A phenylalanine on a loop, next to a strand glutamate, marks one side of this site on a bacterial DUF1272 domain-containing protein. A proline-rich tail forms another.

Target sequence: MLDLRPNCECCDRDLPPDAADAYICSFECTFCADCRARLPGERCPNCGGELVRRPIRPAATLAGNPPSAVRIVKPDGCAPLF

Starting design, an 81-residue helical minibinder: GSLVEEALEALLEHMSRFERAKFAEAYERSEEFRREAYEILARFGERLAAARGDPAARRRIIRDMQREMYPLMRRYMALLQ

Folding the sequences together gives this model.
């Protein structure tokens, strides 16, 4: 099931399940639009892959398919891992 | 578990799936990475234990641990070319 992470990994901004401006890579690393725009090549700083807009999970399905509660924040913003 | 295991669990919980896979690879394949990572985990394990019951302090300690661990991971990844 796609992880809907609660926040931007770069700036710690909240990205609730219905956020229209959350972006993810194929490993589900999660970023807000502002941080995505500042990333080199607009690519995931962890894997180097593309960032695409995260799908919004229909609200009626959230109770049975809850978002992730795990907050991940990079200590120095999103400096590329590689 | 040990203090090292507590620190490792905290570190991995705050990593993406990609980062966890790379940490595990480095830890398995590089004795130097393993030795340096263990030293970091041991030091931060003591700090995390001292901050049990204080979530804000634990978050700050985990952030500090990440600041040491990420440069080590970058060095390992550079060796892979």
């Amino acid at each position: 099931m796609l992880d809907l992470r609660p926040n931007c990994e770069c700036c710690d901004r909240d990205l609730p399940p219905d956020a229209a401006d959350a972006y993810i890579c194929s490993f589900e690393c999660t970023f807000c639009a502002d941080c995505r725009a500042r990333l080199p090549g607009e690519r995931c700083p962890n894997c180097g892959g593309e960032l695409v807009r995260r799908p919004i999970r229909p609200a009626a399905t959230l109770a049975g398919n809850p978002p992730s509660a795990v907050r991940i924040v990079k200590p120095d913003g999103c400096a590329p891992l590689f | 578990g040990s203090l090292v295991e507590e620190a490792l669990e905290a570190l991995l919980e705050h990593m993406s799936r990609f980062e966890r896979a790379k940490f595990a690879e480095a830890y398995e394949r590089s004795e130097e990475f393993r030795r340096e990572a263990y030293e970091i985990l041991a030091r931060f394990g003591e700090r995390l234990a001292a901050a049990r019951g204080d979530p804000a302090a634990r978050r700050r300690i985990i952030r500090d641990m990440q600041r040491e661990m990420y440069p080590l991971m970058r060095r390992y990844m550079a060796l892979l070319q």

All complexes here are computer models, so structures and binding outcomes alike are predicted rather than measured.

## Candidate 1: helices 2 and 4

Problem: How does predicted affinity respond to the binder substitutions Ala21→Leu/Met69→Glu?

Solution: It rises, and both carry forward. On helix 2, leucine reaches target Phe27, where alanine had no steady contact. That hydrophobic packing is a plausible cause, although Glu69 may contribute without any lasting contact of its own.

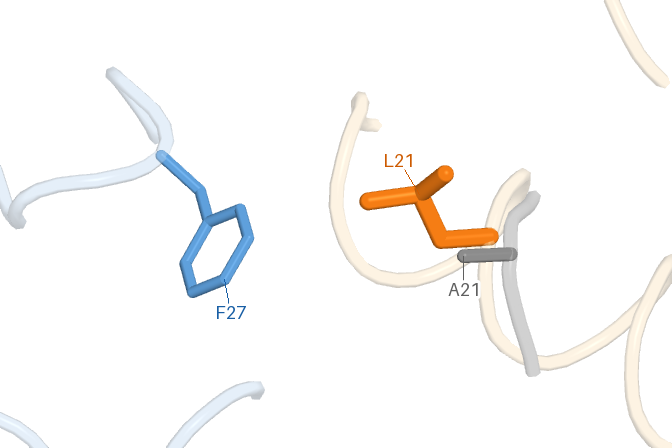
Ala21→Leu, with the old side chain gray, the new one orange and target Phe27 blue. Dashes in these pictures mark polar contacts in a single prediction; only those that persist from model to model count as bonds in the text.

## Candidate 2: three arginines and a glutamine

Problem: Will Arg17→Gly/Arg43→Glu/Gln66→Leu/Arg75→Glu make the binder engage more strongly?

Solution: No, far less strongly by prediction, and the model cannot place it reliably. Binder Arg17 had formed a salt bridge with target Glu28, while Gln66 rested against target Pro75. Glycine may also loosen helix 2, but no single cause is isolated.

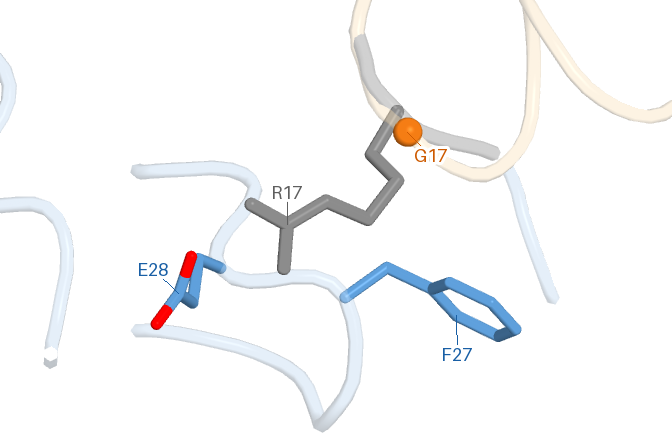
Arg17→Gly beside target Phe27 and Glu28.

## Candidate 3: four scattered sites

Problem: Is His14→Thr/Glu19→Met/Ile40→Gly/Gln81→Ser likely to gain or lose affinity?

Solution: Likely to lose it, and the binder's placement becomes uncertain. Methionine cannot reproduce Glu19's salt bridge with target Lys74, and glycine could destabilize helix 3. Either might outweigh removing a negative charge near target Glu9.

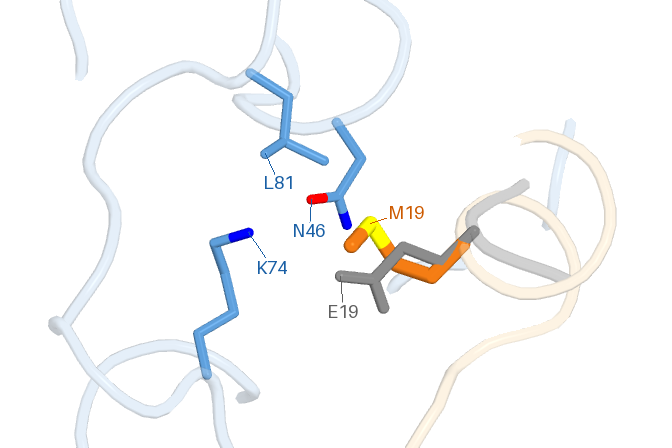
Glu19→Met with target Asn46, Lys74 and Leu81.

## Candidate 4: a proline in helix 4

Problem: What does Pro55→Glu mean for binding?

Solution: Predicted binding is essentially unaltered, and the substitution is set aside. Neither side chain keeps contact with the target.

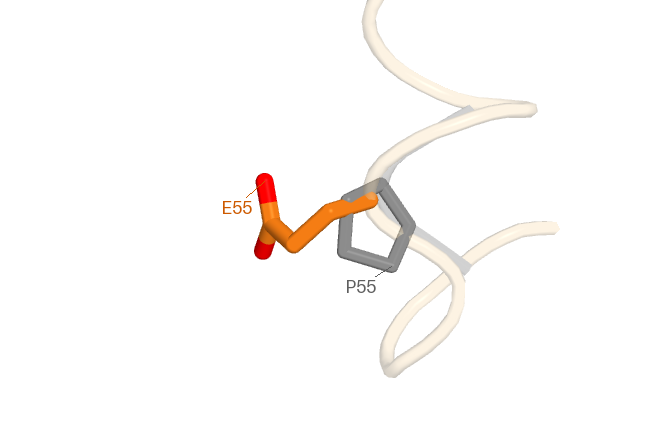
Pro55→Glu, with no target residue close enough to draw.

## Candidate 5: two nonpolar replacements

Problem: Good or bad for binding: Arg63→Ile/Tyr70→Met?

Solution: Neither, the model suggests. On helix 4, Ile63 settles against target Pro75, while Met70 gives up tyrosine's packing and its hydrogen bond to target Lys74. Gains and losses may cancel, and neither substitution stays.

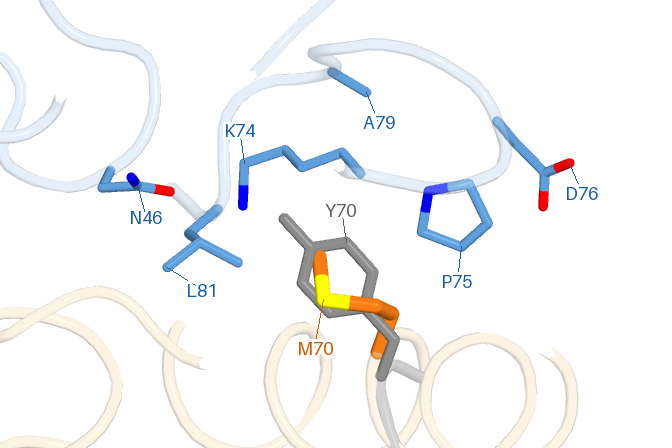
Tyr70→Met near target Lys74, Pro75, Asp76 and Leu81.

## Candidate 6: leucine at 18

Problem: Keep, cut or indifferent: Phe18→Leu?

Solution: Cut; predicted binding worsens sharply, and no trustworthy complex emerges. From helix 2, Phe18 nestles against target Phe27, Asn46 and Cys47. Leucine is also hydrophobic, so this patch seems to need the breadth of a flat aromatic ring.

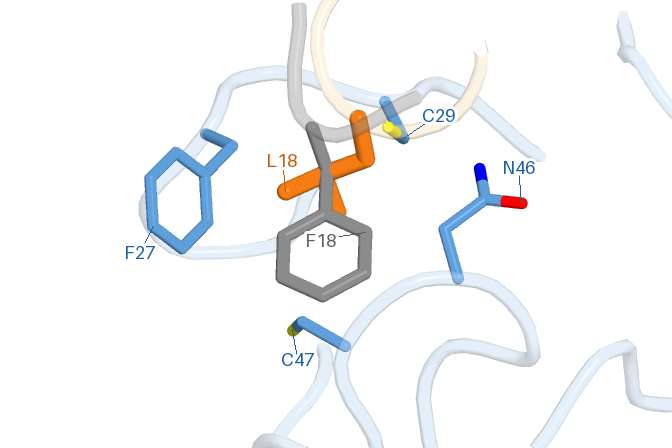
Phe18→Leu with target Phe27, Cys29, Asn46 and Cys47.

## Candidate 7: a ring on helix 1

Problem: What happens to predicted affinity with His14→Tyr?

Solution: It holds steady, so histidine stays. Histidine grazes target Arg71 and Ile72, whereas tyrosine leans on target Val70. Binder Glu19 meanwhile loses its packing against target Asn46, possibly offsetting any gain.

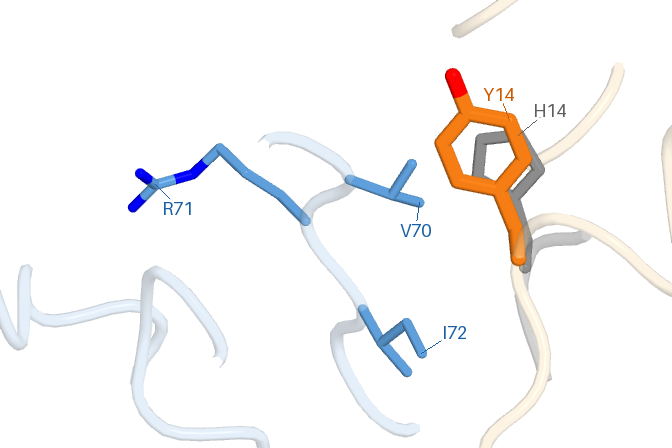
His14→Tyr alongside target Val70, Arg71 and Ile72.

## Candidate 8: isoleucine at 70

Problem: Does Tyr70→Ile let the binder hold on more strongly?

Solution: Yes, according to the model, and Ile70 joins the best design so far. It retains only target Pro75 among tyrosine's partners, but binder Arg63 and Arg67 now lie against that proline too. The compact branched side chain may let helix 4 sit more snugly.

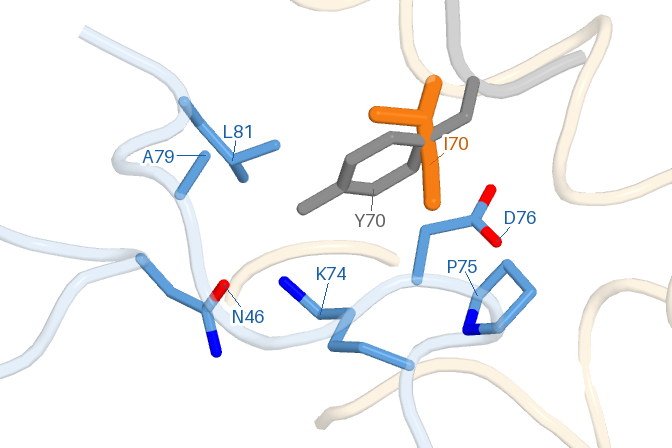
Tyr70→Ile near target Lys74, Pro75, Asp76 and Leu81.

## Candidate 9: charge swaps and a tyrosine

Problem: Should we expect Glu13→Arg/Glu39→Arg/Arg43→Glu/Ile70→Tyr to gain or lose affinity?

Solution: Expect a loss. Tyr70 hydrogen-bonds to target Lys74 and the backbone of Ala79 and Leu81, while binder Arg74 loses its bond to Ala79. This fits a preference for isoleucine, though the charge swaps, which make little or no contact, could also matter.

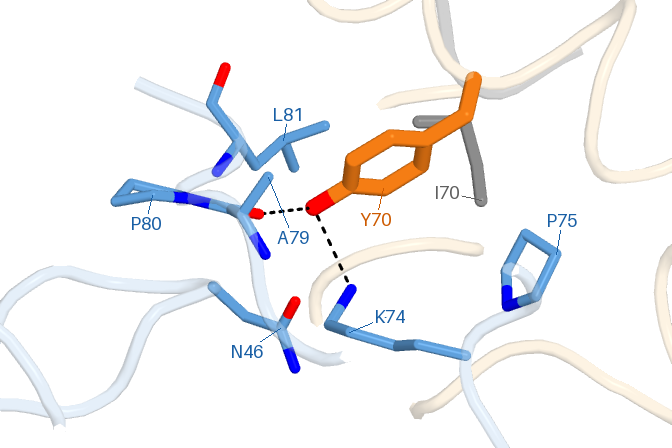
Ile70→Tyr with target Lys74, Pro75, Ala79 and Leu81.

## Candidate 10: a hydroxyl on helix 3

Problem: What is the binding consequence of Phe44→Tyr?

Solution: Little change is predicted, and phenylalanine stays. Neither ring steadily touches the target, and a new contact between binder Met77 and target Phe82 brings no evident benefit.

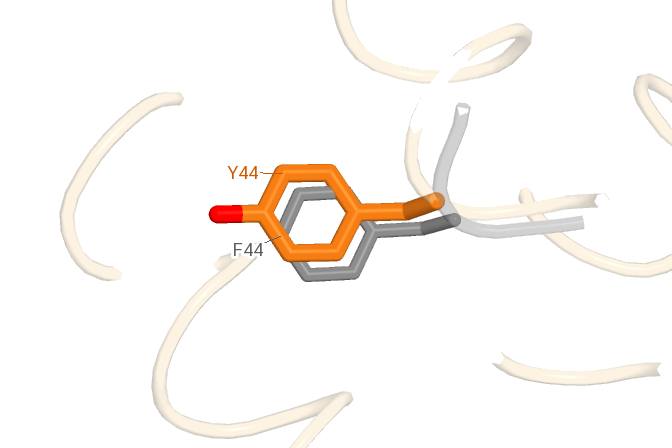
Phe44→Tyr, with no target residue in drawing range.

## Candidate 11: histidine at 67

Problem: Is Arg67→His good or bad for binding?

Solution: Bad, by prediction. Histidine still meets target Pro75 from helix 4, but loses arginine's packing and salt bridge with target Asp76. Shorter and mostly uncharged, it is probably a poor partner for that carboxylate.

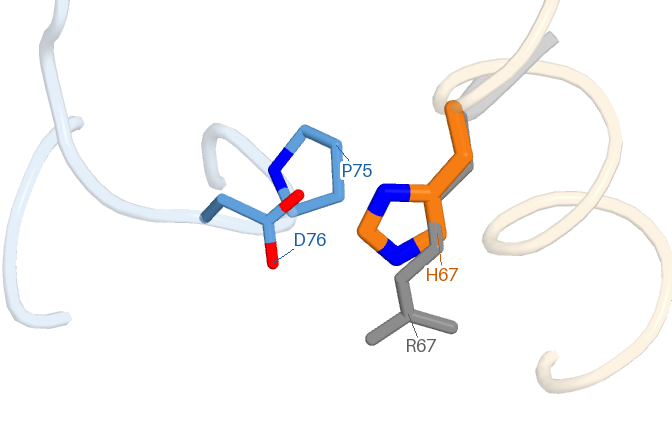
Arg67→His beside target Pro75 and Asp76.

## Candidate 12: across three helices

Problem: What's the call on Glu13→Phe/Phe18→Thr/Arg67→Met/Arg74→Tyr?

Solution: Cut; computed binding is far worse, with no dependable docking arrangement. The binder sacrifices its ring at 18, the charge facing target Asp76, and the arginine that hydrogen-bonds to the target backbone at Ala79 and Pro80. Each loss could contribute.

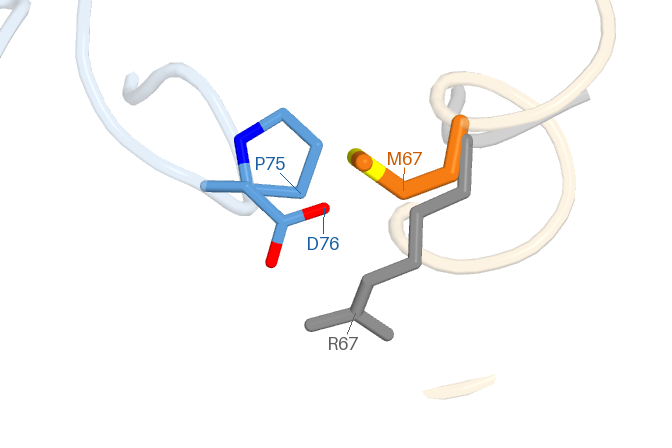
Arg67→Met, overlaid on the earlier design's pose, with target Pro75 and Asp76.

## Candidate 13: tyrosine at 18

Problem: How does Phe18→Tyr affect predicted affinity?

Solution: It stays about level. Tyrosine preserves the packing against target Phe27, Asn46 and Cys47, suggesting that the ring matters and the hydroxyl is merely tolerated. Phe18 remains.

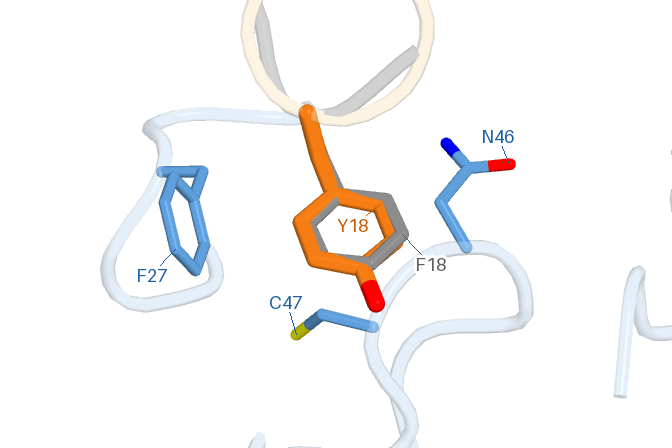
Phe18→Tyr with target Phe27, Asn46 and Cys47.

## Candidate 14: smaller side chains and glutamates

Problem: Will His14→Thr/Arg17→Ala/Pro55→Glu/Ala56→Glu strengthen the binder's grip?

Solution: No, modeled binding is about as strong, and none is kept. Ala17 only brushes target Arg5 and Phe27, so the lost salt bridge to target Glu28 appears dispensable, at least in this combination.

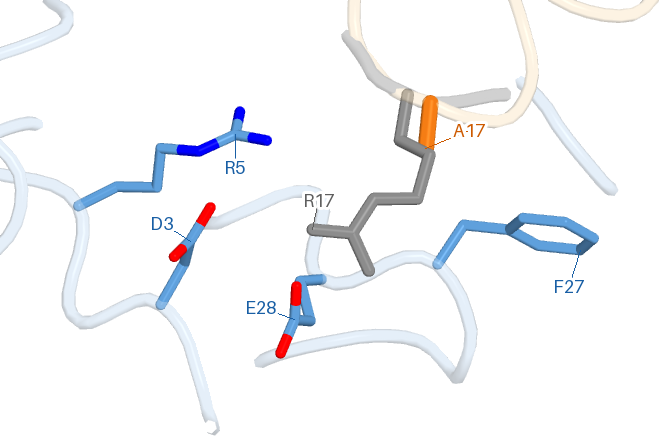
Arg17→Ala near target Asp3, Arg5, Phe27 and Glu28.

## Candidate 15: two branched side chains

Problem: Is affinity likely to rise or fall with His14→Leu/Phe18→Ile?

Solution: Likely to fall steeply. Leu14 remains marginal and Ile18 reaches phenylalanine's partners, yet binder Arg74 loses its hold on target Ala79, Pro80 and Leu81. Replacing the flat ring may shift how the whole binder sits.

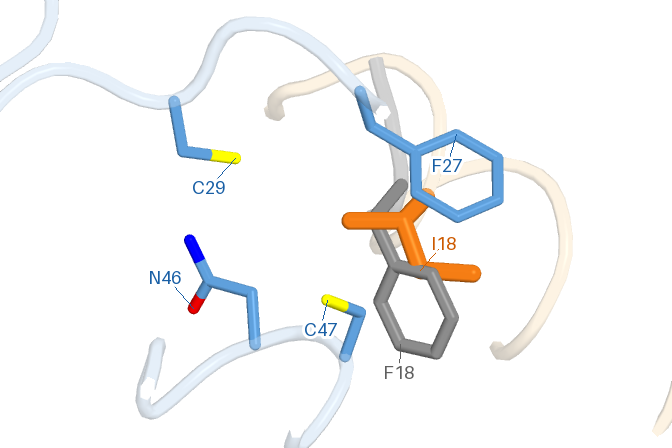
Phe18→Ile with target Phe27, Cys29, Asn46 and Cys47.

## Candidate 16: helices 2 through 4

Problem: What does Tyr27→Met/Glu39→Gly/Pro55→Glu/Gln66→Lys do to binding?

Solution: Predicted binding is enhanced, and all four carry forward. Lys66 keeps glutamine's contact with target Pro75 and adds a hydrogen bond to the backbone of target Val73, perhaps through its longer reach. The other three make no steady target contact but could help indirectly.

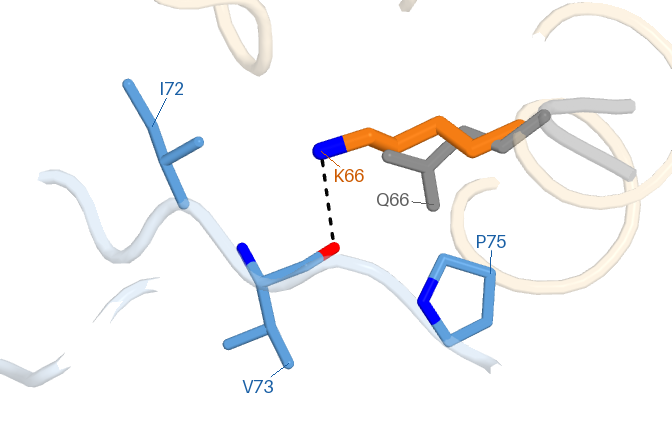
Gln66→Lys beside target Ile72, Val73 and Pro75.

## Candidate 17: two original residues

Problem: Good or bad for binding: Lys66→Gln/Glu69→Met?

Solution: Bad; predicted binding falls far below the best design so far. The hydrogen bond to target Val73 disappears, supporting a role for lysine. Binder position 69 has no steady target partner either way, so contacts cannot explain any share it has.

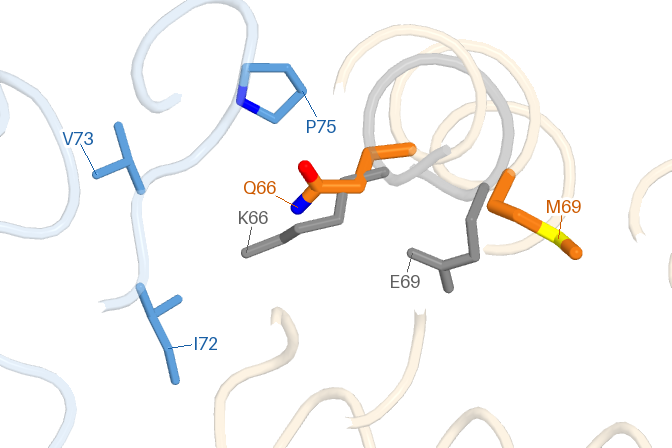
Lys66→Gln/Glu69→Met with target Ile72, Val73 and Pro75.

## What this target wants

Candidate 16 is the overall best, predicted to bind far better than the start. It carries Ala21→Leu/Tyr27→Met/Glu39→Gly/Pro55→Glu/Gln66→Lys/Met69→Glu/Tyr70→Ile.

Final sequence: GSLVEEALEALLEHMSRFERLKFAEAMERSEEFRREAYGILARFGERLAAARGDEAARRRIIRDMKREEIPLMRRYMALLQ

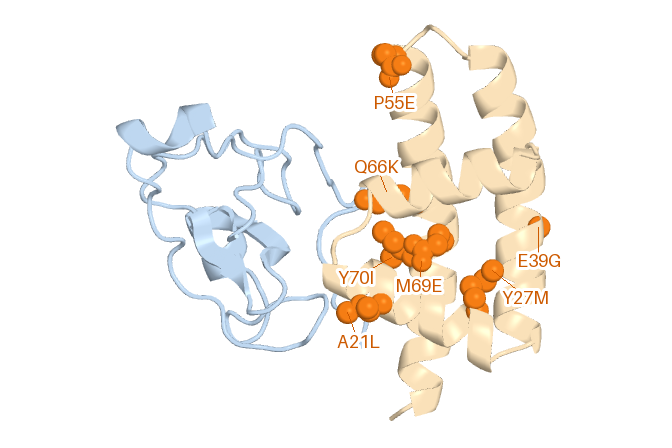
The final complex, with the target pale blue, the binder pale orange and side chains that differ from the start as orange spheres.

On binder helix 2, the predictions favor phenylalanine or tyrosine at 18, set against target Phe27, Asn46 and Cys47. Binder Leu21 adds hydrophobic packing on Phe27, and Glu19 pairs with target Lys74, though neither is tested alone.

On helix 4, they favor isoleucine at 70 against target Pro75, arginine at 67 for target Asp76, and probably lysine at 66 for the backbone of target Val73. Binder Arg74 hydrogen-bonds to the tail's backbone, while Met73 and Met77 together cover target Leu81 and Phe82. Binder Glu69 is worth retaining, although its role is unresolved.

The predictions argue against nonaromatic side chains at 18, histidine at 67, and undoing Lys66 and Glu69 together. At 70, they prefer isoleucine's compact fit to tyrosine's extra hydrogen bonds.